The target was an ABM domain-containing protein from Acetobacter, possibly one domain of a longer chain: MSEEITVVAFVKAKPGAEQQVADAMKGCVAPTRQEAGNLSYVPQKDQDDPQTFVFVERWVSRQSLNEHMETPHFKAMIASVQDLLDAPVTVHVLKPLAGV

The starting binder was a nanobody, numbered here sequentially along its chain: QVQLVESGGGLVQAGGSLRLSCAVSGRTSIIYAVGWFRQAPGKEREFVAGITWRGGSTYVADSAKGRFTISRDNAKNSVYLQMDSLKPEDTALYYCAATGIYLGNGEELFRLAQYWGQGTQVTVSS

Modelled complex:
């Protein structure tokens, strides 16, 4: 718990590429959930902006997230979407505010 | 769809200066940061300096602090590495790199760099 992190990653698809981006994100789910450090991994679609997708993730530690980013399935997902995006991917590595 | 082209390398005597340029073309709206790496023969590639595409925040490796300055010109979609007080140890192939993934800060931003140039040679003679 003290080392656990929440990760929120924002992915914005080009207009017309939303399904391709969604499919690539979905393809990364099963192998990511097999990683020992992964506690949850859920790609989500913004209800108001069809171009916006968000990963909501929990990991046992920052190190486990770092290991995830070295996996073949993560690299394959990034490679498949990198030319389908409309903005940089933003990744927030988060912990609860003190006292909550 | 993002291309990086380096220029400005060459031969210079120790104590001299060079300015490297990285021209960024294609879909620059997906770029978060641009930086410089270098690789000498037989050594691993190492980070030199980086700058965020917006905001202009800069990061310089300890080996280059005080001697190298990174800057950008958004009108020209270019990033510059001004290298002063050059040493023979700075001899390397210098690569421009770009990331479209914002994660971490400083050198960590380039850990997942997706776009790389071909490199420009810098040779510092004693």
């Amino acid at each position: 718990m003290s080392e656990e992190i929440t990760v929120v990653a924002f992915v914005k698809a080009k207009p017309g590429a939303e399904q391709q981006v969604a499919d690539a994100m979905k393809g990364c789910v099963a192998p990511t959930r097999q990683e020992a450090g992964n506690l949850s991994y859920v790609p989500q679609k913004d209800q108001d902006d069809p171009q916006t997708f968000v990963f909501v993730e929990r990991w046992v530690s920052r190190q486990s997230l770092n290991e995830h980013m070295e996996t073949p399935h993560f690299k394959a997902m990034i490679a498949s979407v990198q030319d389908l995006l409309d903005a940089p991917v933003t990744v927030h590595v988060l912990k609860p505010l003190a006292g909550v | 769809q993002v291309q990086l082209v380096e220029s400005g390398g060459g031969l210079v005597q120790a104590g001299g200066s060079l300015r490297l340029s990285c021209a960024v073309s294609g879909r620059t709206s997906i770029i978060y940061a641009v930086g410089w790496f270098r690789q000498a023969p037989g050594k691993e590639r190492e980070f030199v300096a980086g700058i965020t595409w917006r905001g202009g925040s800069t990061y310089v490796a300890d080996s280059a602090k005080g001697r190298f300055t990174i800057s950008r010109d958004n009108a020209k979609n270019s990033v510059y590495l001004q290298m002063d007080s050059l040493k023979p140890e700075d001899t390397a192939l210098y690569y421009c790199a770009a990331t479209g993934i914002y994660l971490g800060n400083g050198e960590e931003l380039f850990r997942l760099a997706q776009y790389w140039g071909q490199g420009t040679q810098v040779t510092v003679s004693s």

The site spanned helical residues of the target (Arg62, Met69, Phe74, Ile78, Gln82), a loop from Asp83 to Val89, and the strand that follows. The nanobody's CDR1 lay against the loop, while its CDR3 paired with the backbone of the target's Val89 and Val91 and reached across to the helices. All structures and effects on binding described here came from computation, and none was measured.

Each variant was made from, and compared with, the best design so far, called the template. Mutated residues always belong to the binder, and the partners they touch belong to the target.

The first variant combined S29N and L103I. Ser29 in CDR1 had only grazed the target's Asp86, Ala87 and Pro88, while Leu103 in CDR3 packed against Met69 and Val91. Predicted affinity was higher, and this became the template. Asn29 hydrogen-bonded to the backbone of Asp86, and Ile103 added Val93 to its partners, suggesting that a branched aliphatic side chain suited this hydrophobic patch. Either mutation could have supplied the gain.

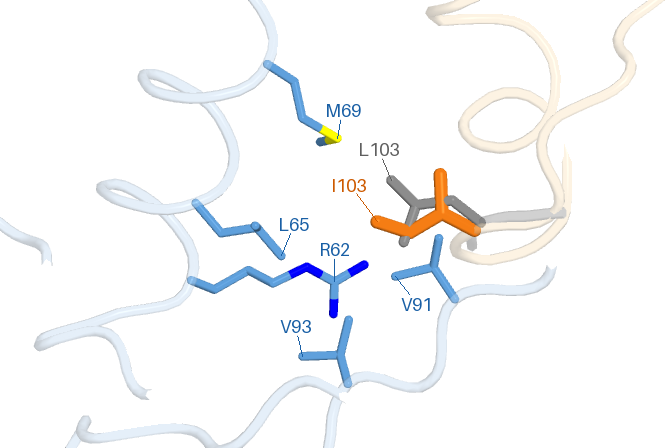
L103I is shown with the old side chain in gray, the new one in orange and the target's residues, including Met69, Val91 and Val93, in blue. Dashes in these pictures mark polar contacts in a single prediction; the discussion ignores those that don't recur across predictions.

I30R replaced a residue resting on the target's Leu85 and Ala87, and T99V one with no steady partner. The pair was predicted to be tolerated, with no clear change, and the template stood. Arg30 formed a salt bridge with Asp83 and hydrogen bonds to the backbone of Gln82 and Asp83. These may have been offset by the lost hydrophobic packing and by the binder's Arg27 releasing the backbone of Leu85.

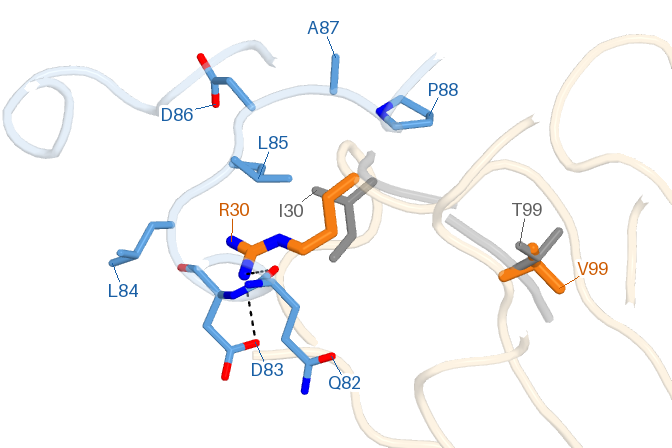
I30R and T99V are shown with the target's residues from Gln82 to Pro88.

Next came I31V and G100K. Ile31 had brushed Pro88, and Gly100 shared a backbone hydrogen bond with Val89. Computed binding went down sharply, and the complex could not be modelled with confidence. A lysine charge beside the hydrophobic Val89 may have been costly, but there were no reliable contacts to test that idea.

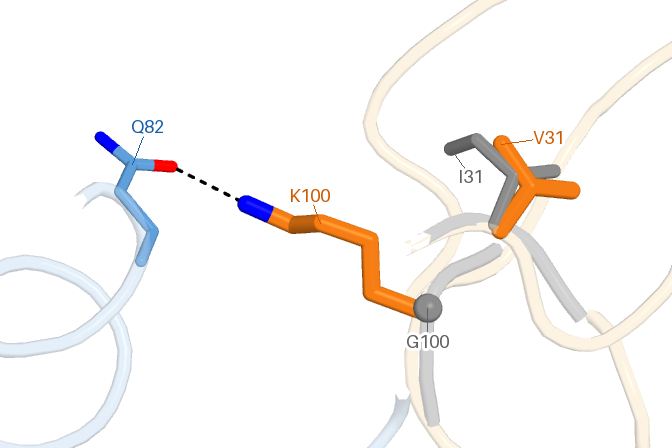
G100K and I31V are shown with the target's Gln82.

I30S again altered the residue on Leu85 and Ala87, accompanied by S57T in CDR2 and F110M in CDR3, both at positions without steady contacts. Predicted affinity was lower. Ser30 kept Leu85 but lost Ala87, and the binder's Tyr115 came to rest on Gln82. These small shifts did not identify which mutation was responsible.

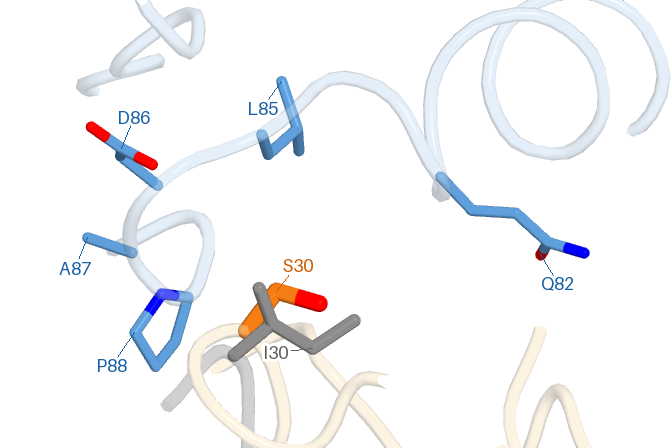
I30S is shown beside the target's Gln82, Leu85 and Ala87.

N29Q and R111G changed two hydrogen-bonding residues, Asn29 at the backbone of Asp86 and Arg111 at Asn66. By the model, this variant was less likely to bind. The longer Gln29 merely skimmed the loop, Gly111 had no lasting contact, and the binder's Ile30 left Leu85. Losing either hydrogen bond could have contributed.

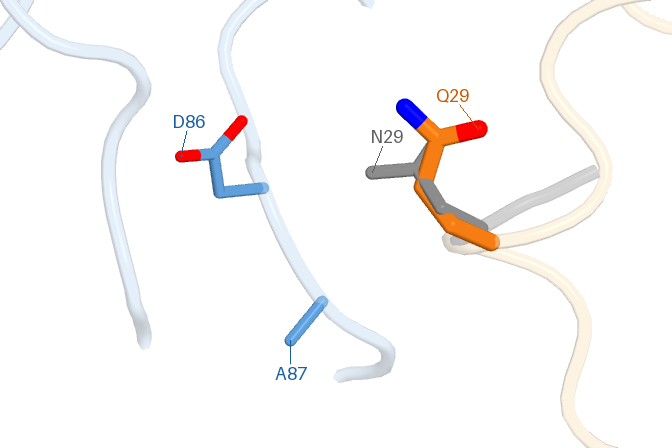
N29Q is shown beside the target's Asp86 and Ala87.

Y102F and E108L both lay in CDR3. Tyr102 paired through its backbone with Val89 and Val91 and packed on Thr90, while Glu108 formed a salt bridge with Arg62. The combination was predicted to be severely damaging. Phe102 preserved the tyrosine's contacts, but Leu108 could not complement the arginine's charge and made only glancing contact. The lost salt bridge was therefore the likelier cause.

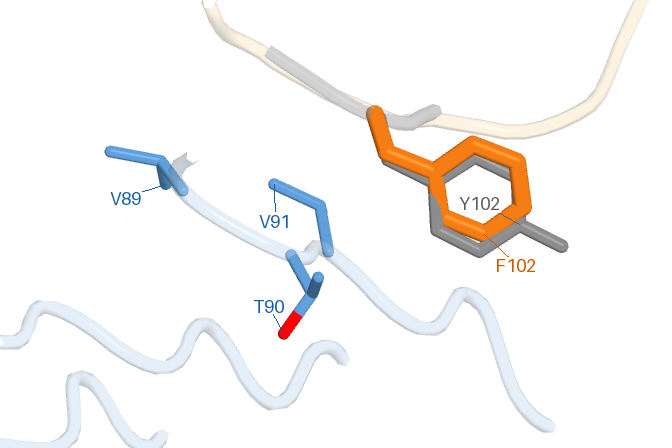
Y102F is shown against the target's Val89, Thr90 and Val91.

Another variant carried R27S, Y32L and I103V. Arg27, though near the like-charged Lys14, hydrogen-bonded to the backbone of Gln82 and Leu85; Tyr32 lay on Pro88; and Ile103 covered Met69, Val91 and Val93. Predicted affinity was far lower, and no dependable pose emerged. Shortening three contacting side chains at once plausibly removed too much of the interface.

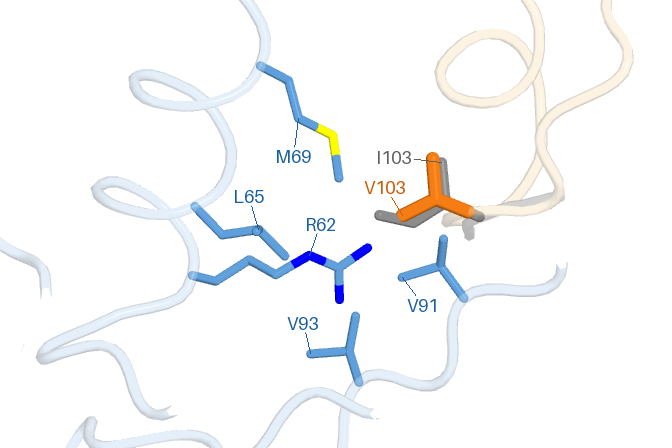
I103V is shown near the target's Met69, Val91 and Val93.

I30L, G100Y and Y102E altered the packing residue at Leu85 and Ala87 and the two residues whose backbones paired with the target. Computed binding was essentially unchanged, so the template was retained. Leu30 and Glu102 kept their predecessors' contacts, while Tyr100 spread over Ile78, Gln82, Leu85 and Val89 and hydrogen-bonded to the backbone of Ile78. The binder's Asn29 lost its bond to Asp86, perhaps cancelling any gain. Backbone pairing at position 102 evidently did not require an aromatic ring.

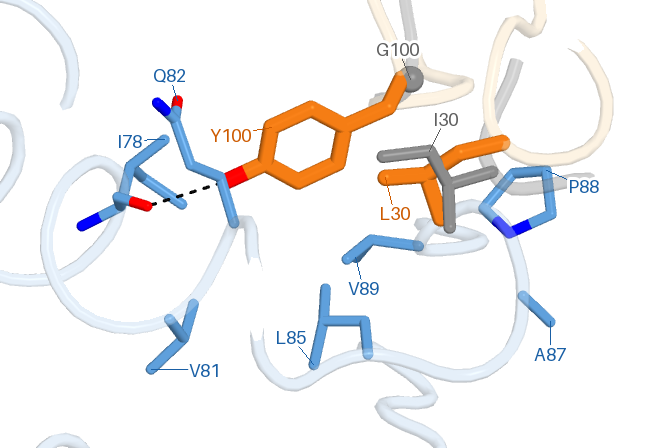
G100Y and I30L are shown among the target's Ile78, Gln82, Leu85, Ala87 and Val89.

R27H, I103W and Y115H followed, replacing the arginine bonded to the backbone of Gln82 and Leu85, the isoleucine on the hydrophobic patch, and a tyrosine that grazed Gln82. The model made this variant much less likely to bind. His27 packed on Lys14 without the backbone bonds, Trp103 traded Val93 for Asn66, and His115 remained marginal. The binder's Glu108 also lost its salt bridge with Arg62, possibly because the bulky indole displaced that part of CDR3.

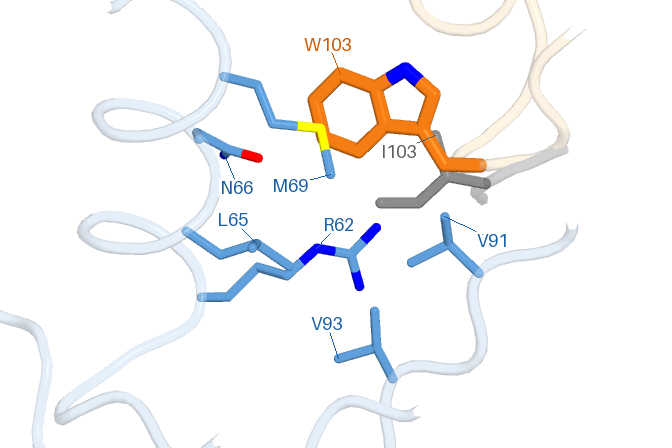
I103W is shown among the target's Arg62, Asn66, Met69, Val91 and Val93.

G100F and Y115F placed phenylalanines at the glycine paired with Val89 and at the tyrosine bordering Gln82. Predicted affinity stayed about level, and neither was carried forward. Phe100 kept the backbone bond and packed on Ile78, Gln82, Leu85 and Val89, while Phe115 hardly reached the target. As with tyrosine, there seemed to be room for a ring at position 100 but no clear reward for it.

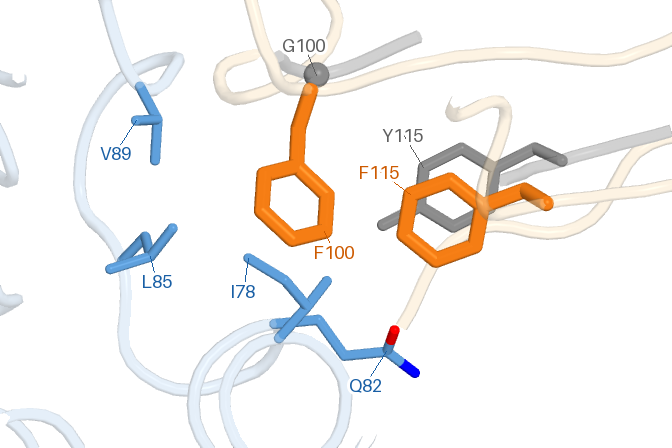
G100F and Y115F are shown with the target's Ile78, Gln82, Leu85 and Val89.

G100A and Y102D revisited the residues paired with Val89 and Val91, together with L112F, whose leucine packed on Met69 and Phe74. Computed binding went down. Both Ala100 and Asp102 held on to Val89, but Asp102 lost Val91 and Thr90, Phe112 exchanged Phe74 for Glu70, and the binder's Ile101 slipped off Val89. Aspartate is poorly suited to extended strands, which could explain why the pairing frayed here although it had survived with glutamate.

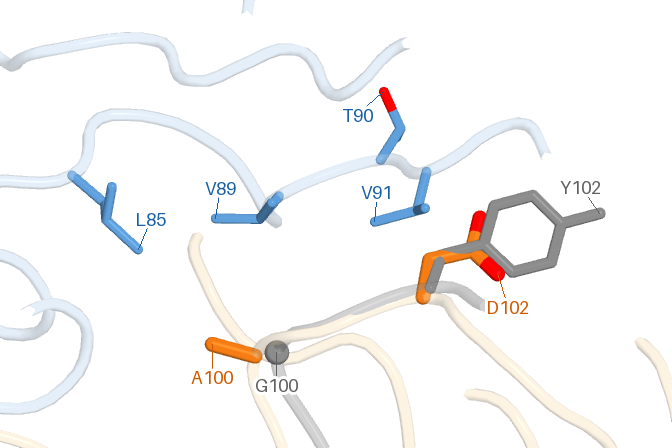
Y102D and G100A are shown beside the target's Leu85, Val89, Thr90 and Val91.

I30R returned with G100H and I103N, affecting contacts with Leu85 and Ala87, the backbone of Val89, and the hydrophobic patch, respectively. Predicted affinity fell steeply, and the binder's placement was uncertain. Since Arg30 had been tolerated earlier, suspicion fell on the other two, particularly a polar asparagine facing Met69, Val91 and Val93.

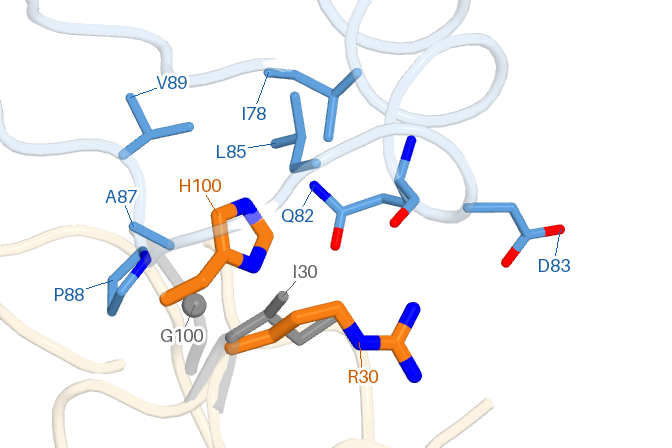
I30R and G100H are shown near the target's Gln82, Asp83, Leu85 and Val89, with the variant laid onto the template's pose.

Y32N, E108S and L112P replaced the ring on Pro88, the charge partner of Arg62, and the leucine on Met69 and Phe74. Together they were predicted to be highly damaging, leaving no trustworthy model of the complex. Each removed the chemistry behind an existing contact, and proline may also have distorted CDR3, so their effects could not be separated.

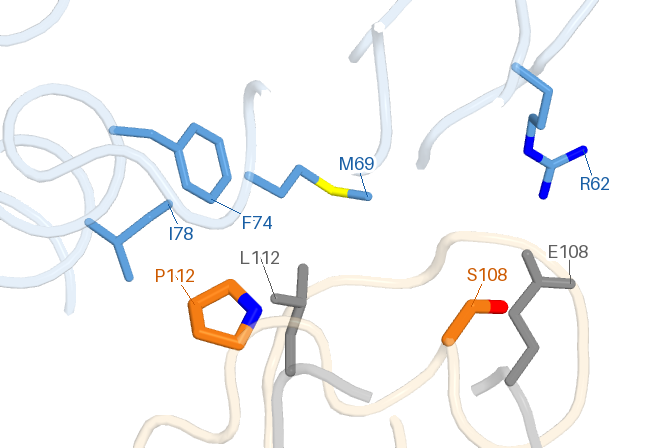
L112P and E108S are shown with the target's Arg62, Met69, Phe74 and Ile78.

In the variant with R27Y, I103G and G104S, the old residues had bonded to the backbone of Gln82 and Leu85, covered the hydrophobic patch, and lightly touched Arg62, in that order. It was far less likely to bind, by the model, and had no convincing pose. Glycine left no side chain to cover the patch, a plausible cause, although losing Arg27 could also have mattered.

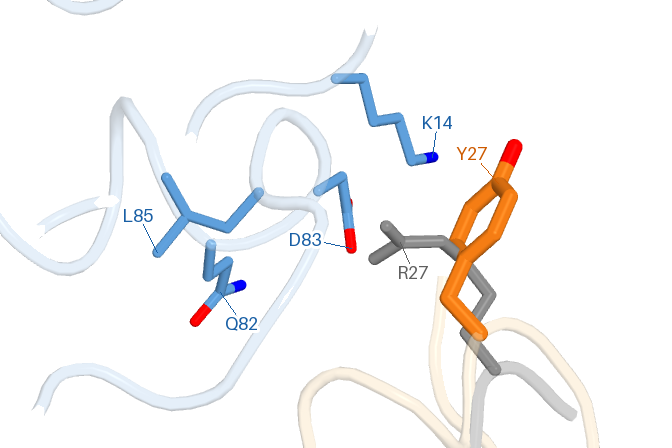
R27Y is shown near the target's Lys14, Gln82, Asp83 and Leu85.

I30S was then combined with I31L and Y102R. Ile30 had packed on Leu85 and Ala87, Ile31 sat at the edge of Pro88, and Tyr102 lay on Thr90 while pairing with Val89 and Val91. Computed binding went up, and all three mutations entered the template. Arg102 kept the tyrosine's contacts and added hydrogen bonds to His92 and the backbone of Val91, probably helped by its long, flexible side chain. The binder's Gln1 and Tyr115 also engaged Asp83. Ser30 retained only Leu85 and Leu31 stayed peripheral, making the arginine the likeliest contributor, though it was not tested alone.

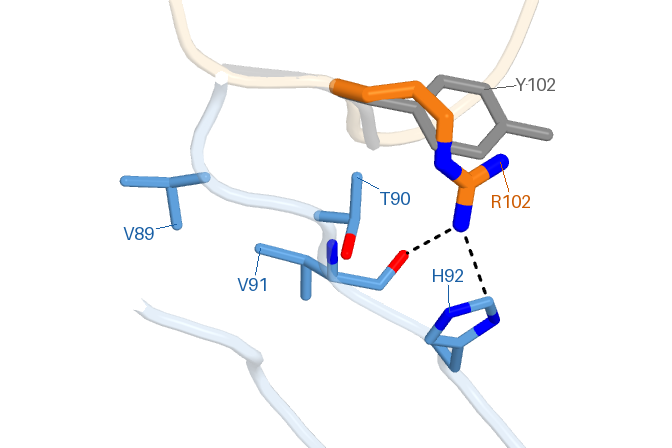
Y102R is shown along the target's Val89, Thr90, Val91 and His92.

N29R replaced an asparagine that now hydrogen-bonded to both the backbone and side chain of Asp86, while N105T and L109S changed residues without steady partners. The set was predicted to be advantageous and was carried forward. Arg29 packed on Asp86 and formed a salt bridge with it, and the binder's Ser30 gained a bond to the backbone of Gln82. Charge pairing may have outweighed the losses elsewhere, which included the bond from the binder's Arg111 to Asn66 and the extra bond from Arg102 to Val91.

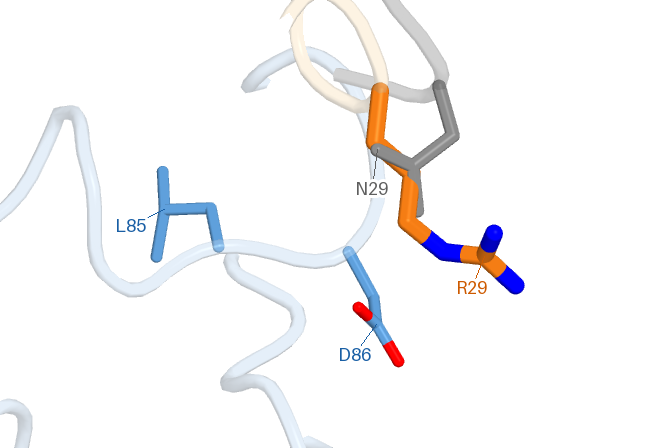
N29R is shown beside the target's Leu85 and Asp86.

G104S and R111G altered a glycine just within reach of Arg62 and an arginine that no longer held any steady contact. Predicted affinity was lower, and the template was kept. Ser104 only brushed Arg62 and Val91, and Gly111 had no stable partner. The contacts did not explain the decline, although moving glycines within CDR3 may have changed its preferred shape.

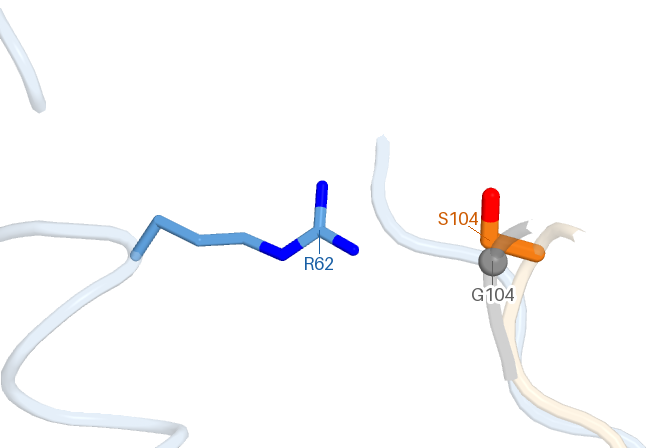
G104S is shown near the target's Arg62.

F110M reappeared alongside Q114S. Phe110 had no steady partner, whereas Gln114 packed on Ile78 and hydrogen-bonded to Gln82. This variant was more likely to bind, by the model, and became the template. Ser114 kept the hydrogen bond but gave up Ile78, and Met110 made no lasting contact. No new interaction accounted for the gain, though the shorter serine may have made its bond at less cost in flexibility.

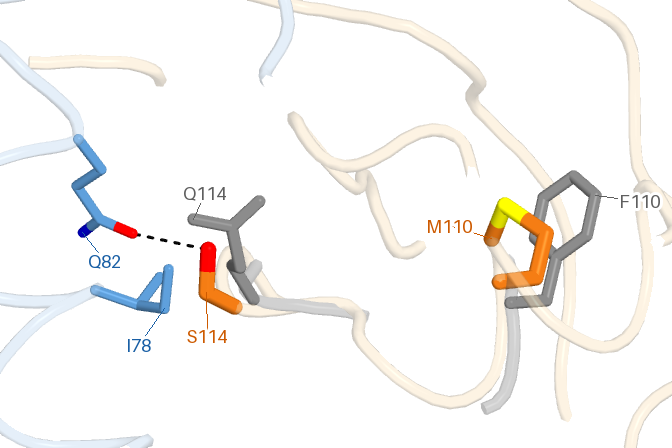
Q114S and F110M are shown with the target's Ile78 and Gln82.

S30W, R102Y and E108R changed the serine touching Leu85 and the backbone of Gln82, the arginine paired with Val89 and Val91, and the glutamate bridged to Arg62. Computed binding dropped heavily. Tyr102 maintained the pairing, but Trp30 packed on Gln82 and Leu85 without the hydrogen bond, and the binder's Tyr115 lost Asp83. Arg108 now set a positive charge beside Arg62, and this switch from attraction to repulsion was probably the main penalty.

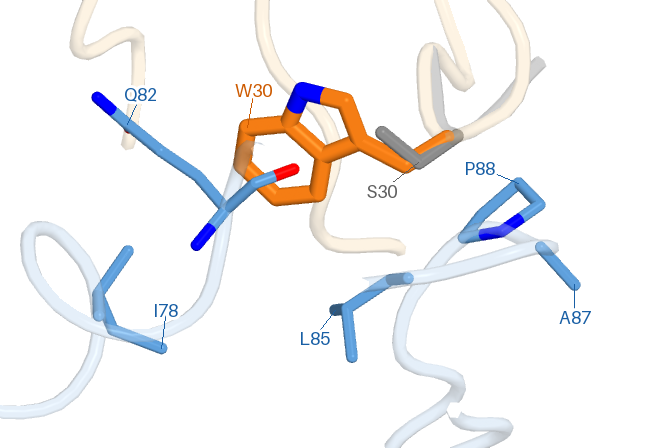
S30W is shown among the target's Ile78, Gln82, Leu85, Ala87 and Pro88.

The best design overall was thus the template established by F110M and Q114S, which also carried S29R, I30S, I31L, Y102R, L103I, N105T and L109S relative to the start. Its interface was modelled with confidence, and its predicted affinity was far higher than that of the starting nanobody.

Its sequence was: QVQLVESGGGLVQAGGSLRLSCAVSGRTRSLYAVGWFRQAPGKEREFVAGITWRGGSTYVADSAKGRFTISRDNAKNSVYLQMDSLKPEDTALYYCAATGIRIGTGEESMRLASYWGQGTQVTVSS

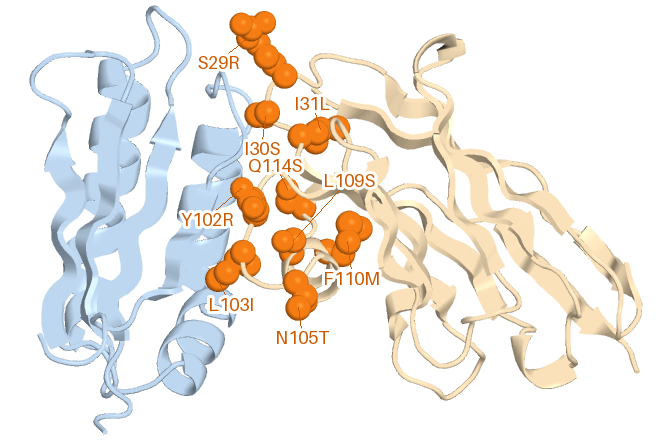
The whole final complex is shown with the target in pale blue, the binder in pale orange and the side chains that differ from the start as orange spheres.

Because mutations were always made in groups, the preferences of this target remained inferences. The predictions favored a CDR3 whose backbone at positions 100 and 102 paired with the target's Val89 and Val91. Glycine sufficed at 100, where aromatic rings brought no clear gain, and arginine was the most promising residue at 102. They also favored aliphatic side chains at binder positions 101, 103 and 112 against the target's Met69, Phe74, Ile78, Val91 and Val93, especially isoleucine at 103, and an acidic residue at 108 opposite Arg62.

Around the target's loop, the predictions favored arginines at binder positions 27 and 29 near Asp86, tyrosine at 32 on Pro88, and hydrogen-bonding residues at 30, 114 and 115 facing Gln82 and Asp83, although position 30 accepted varied side chains. The changes to avoid, each seen only in variants with lower predicted affinity, were removing or reversing the charge at 108, replacing Arg27, Tyr32 or Leu112, putting a smaller, polar or much bulkier residue at 103, and introducing lysine or histidine at 100, aspartate at 102, serine at 104 or glycine at 111.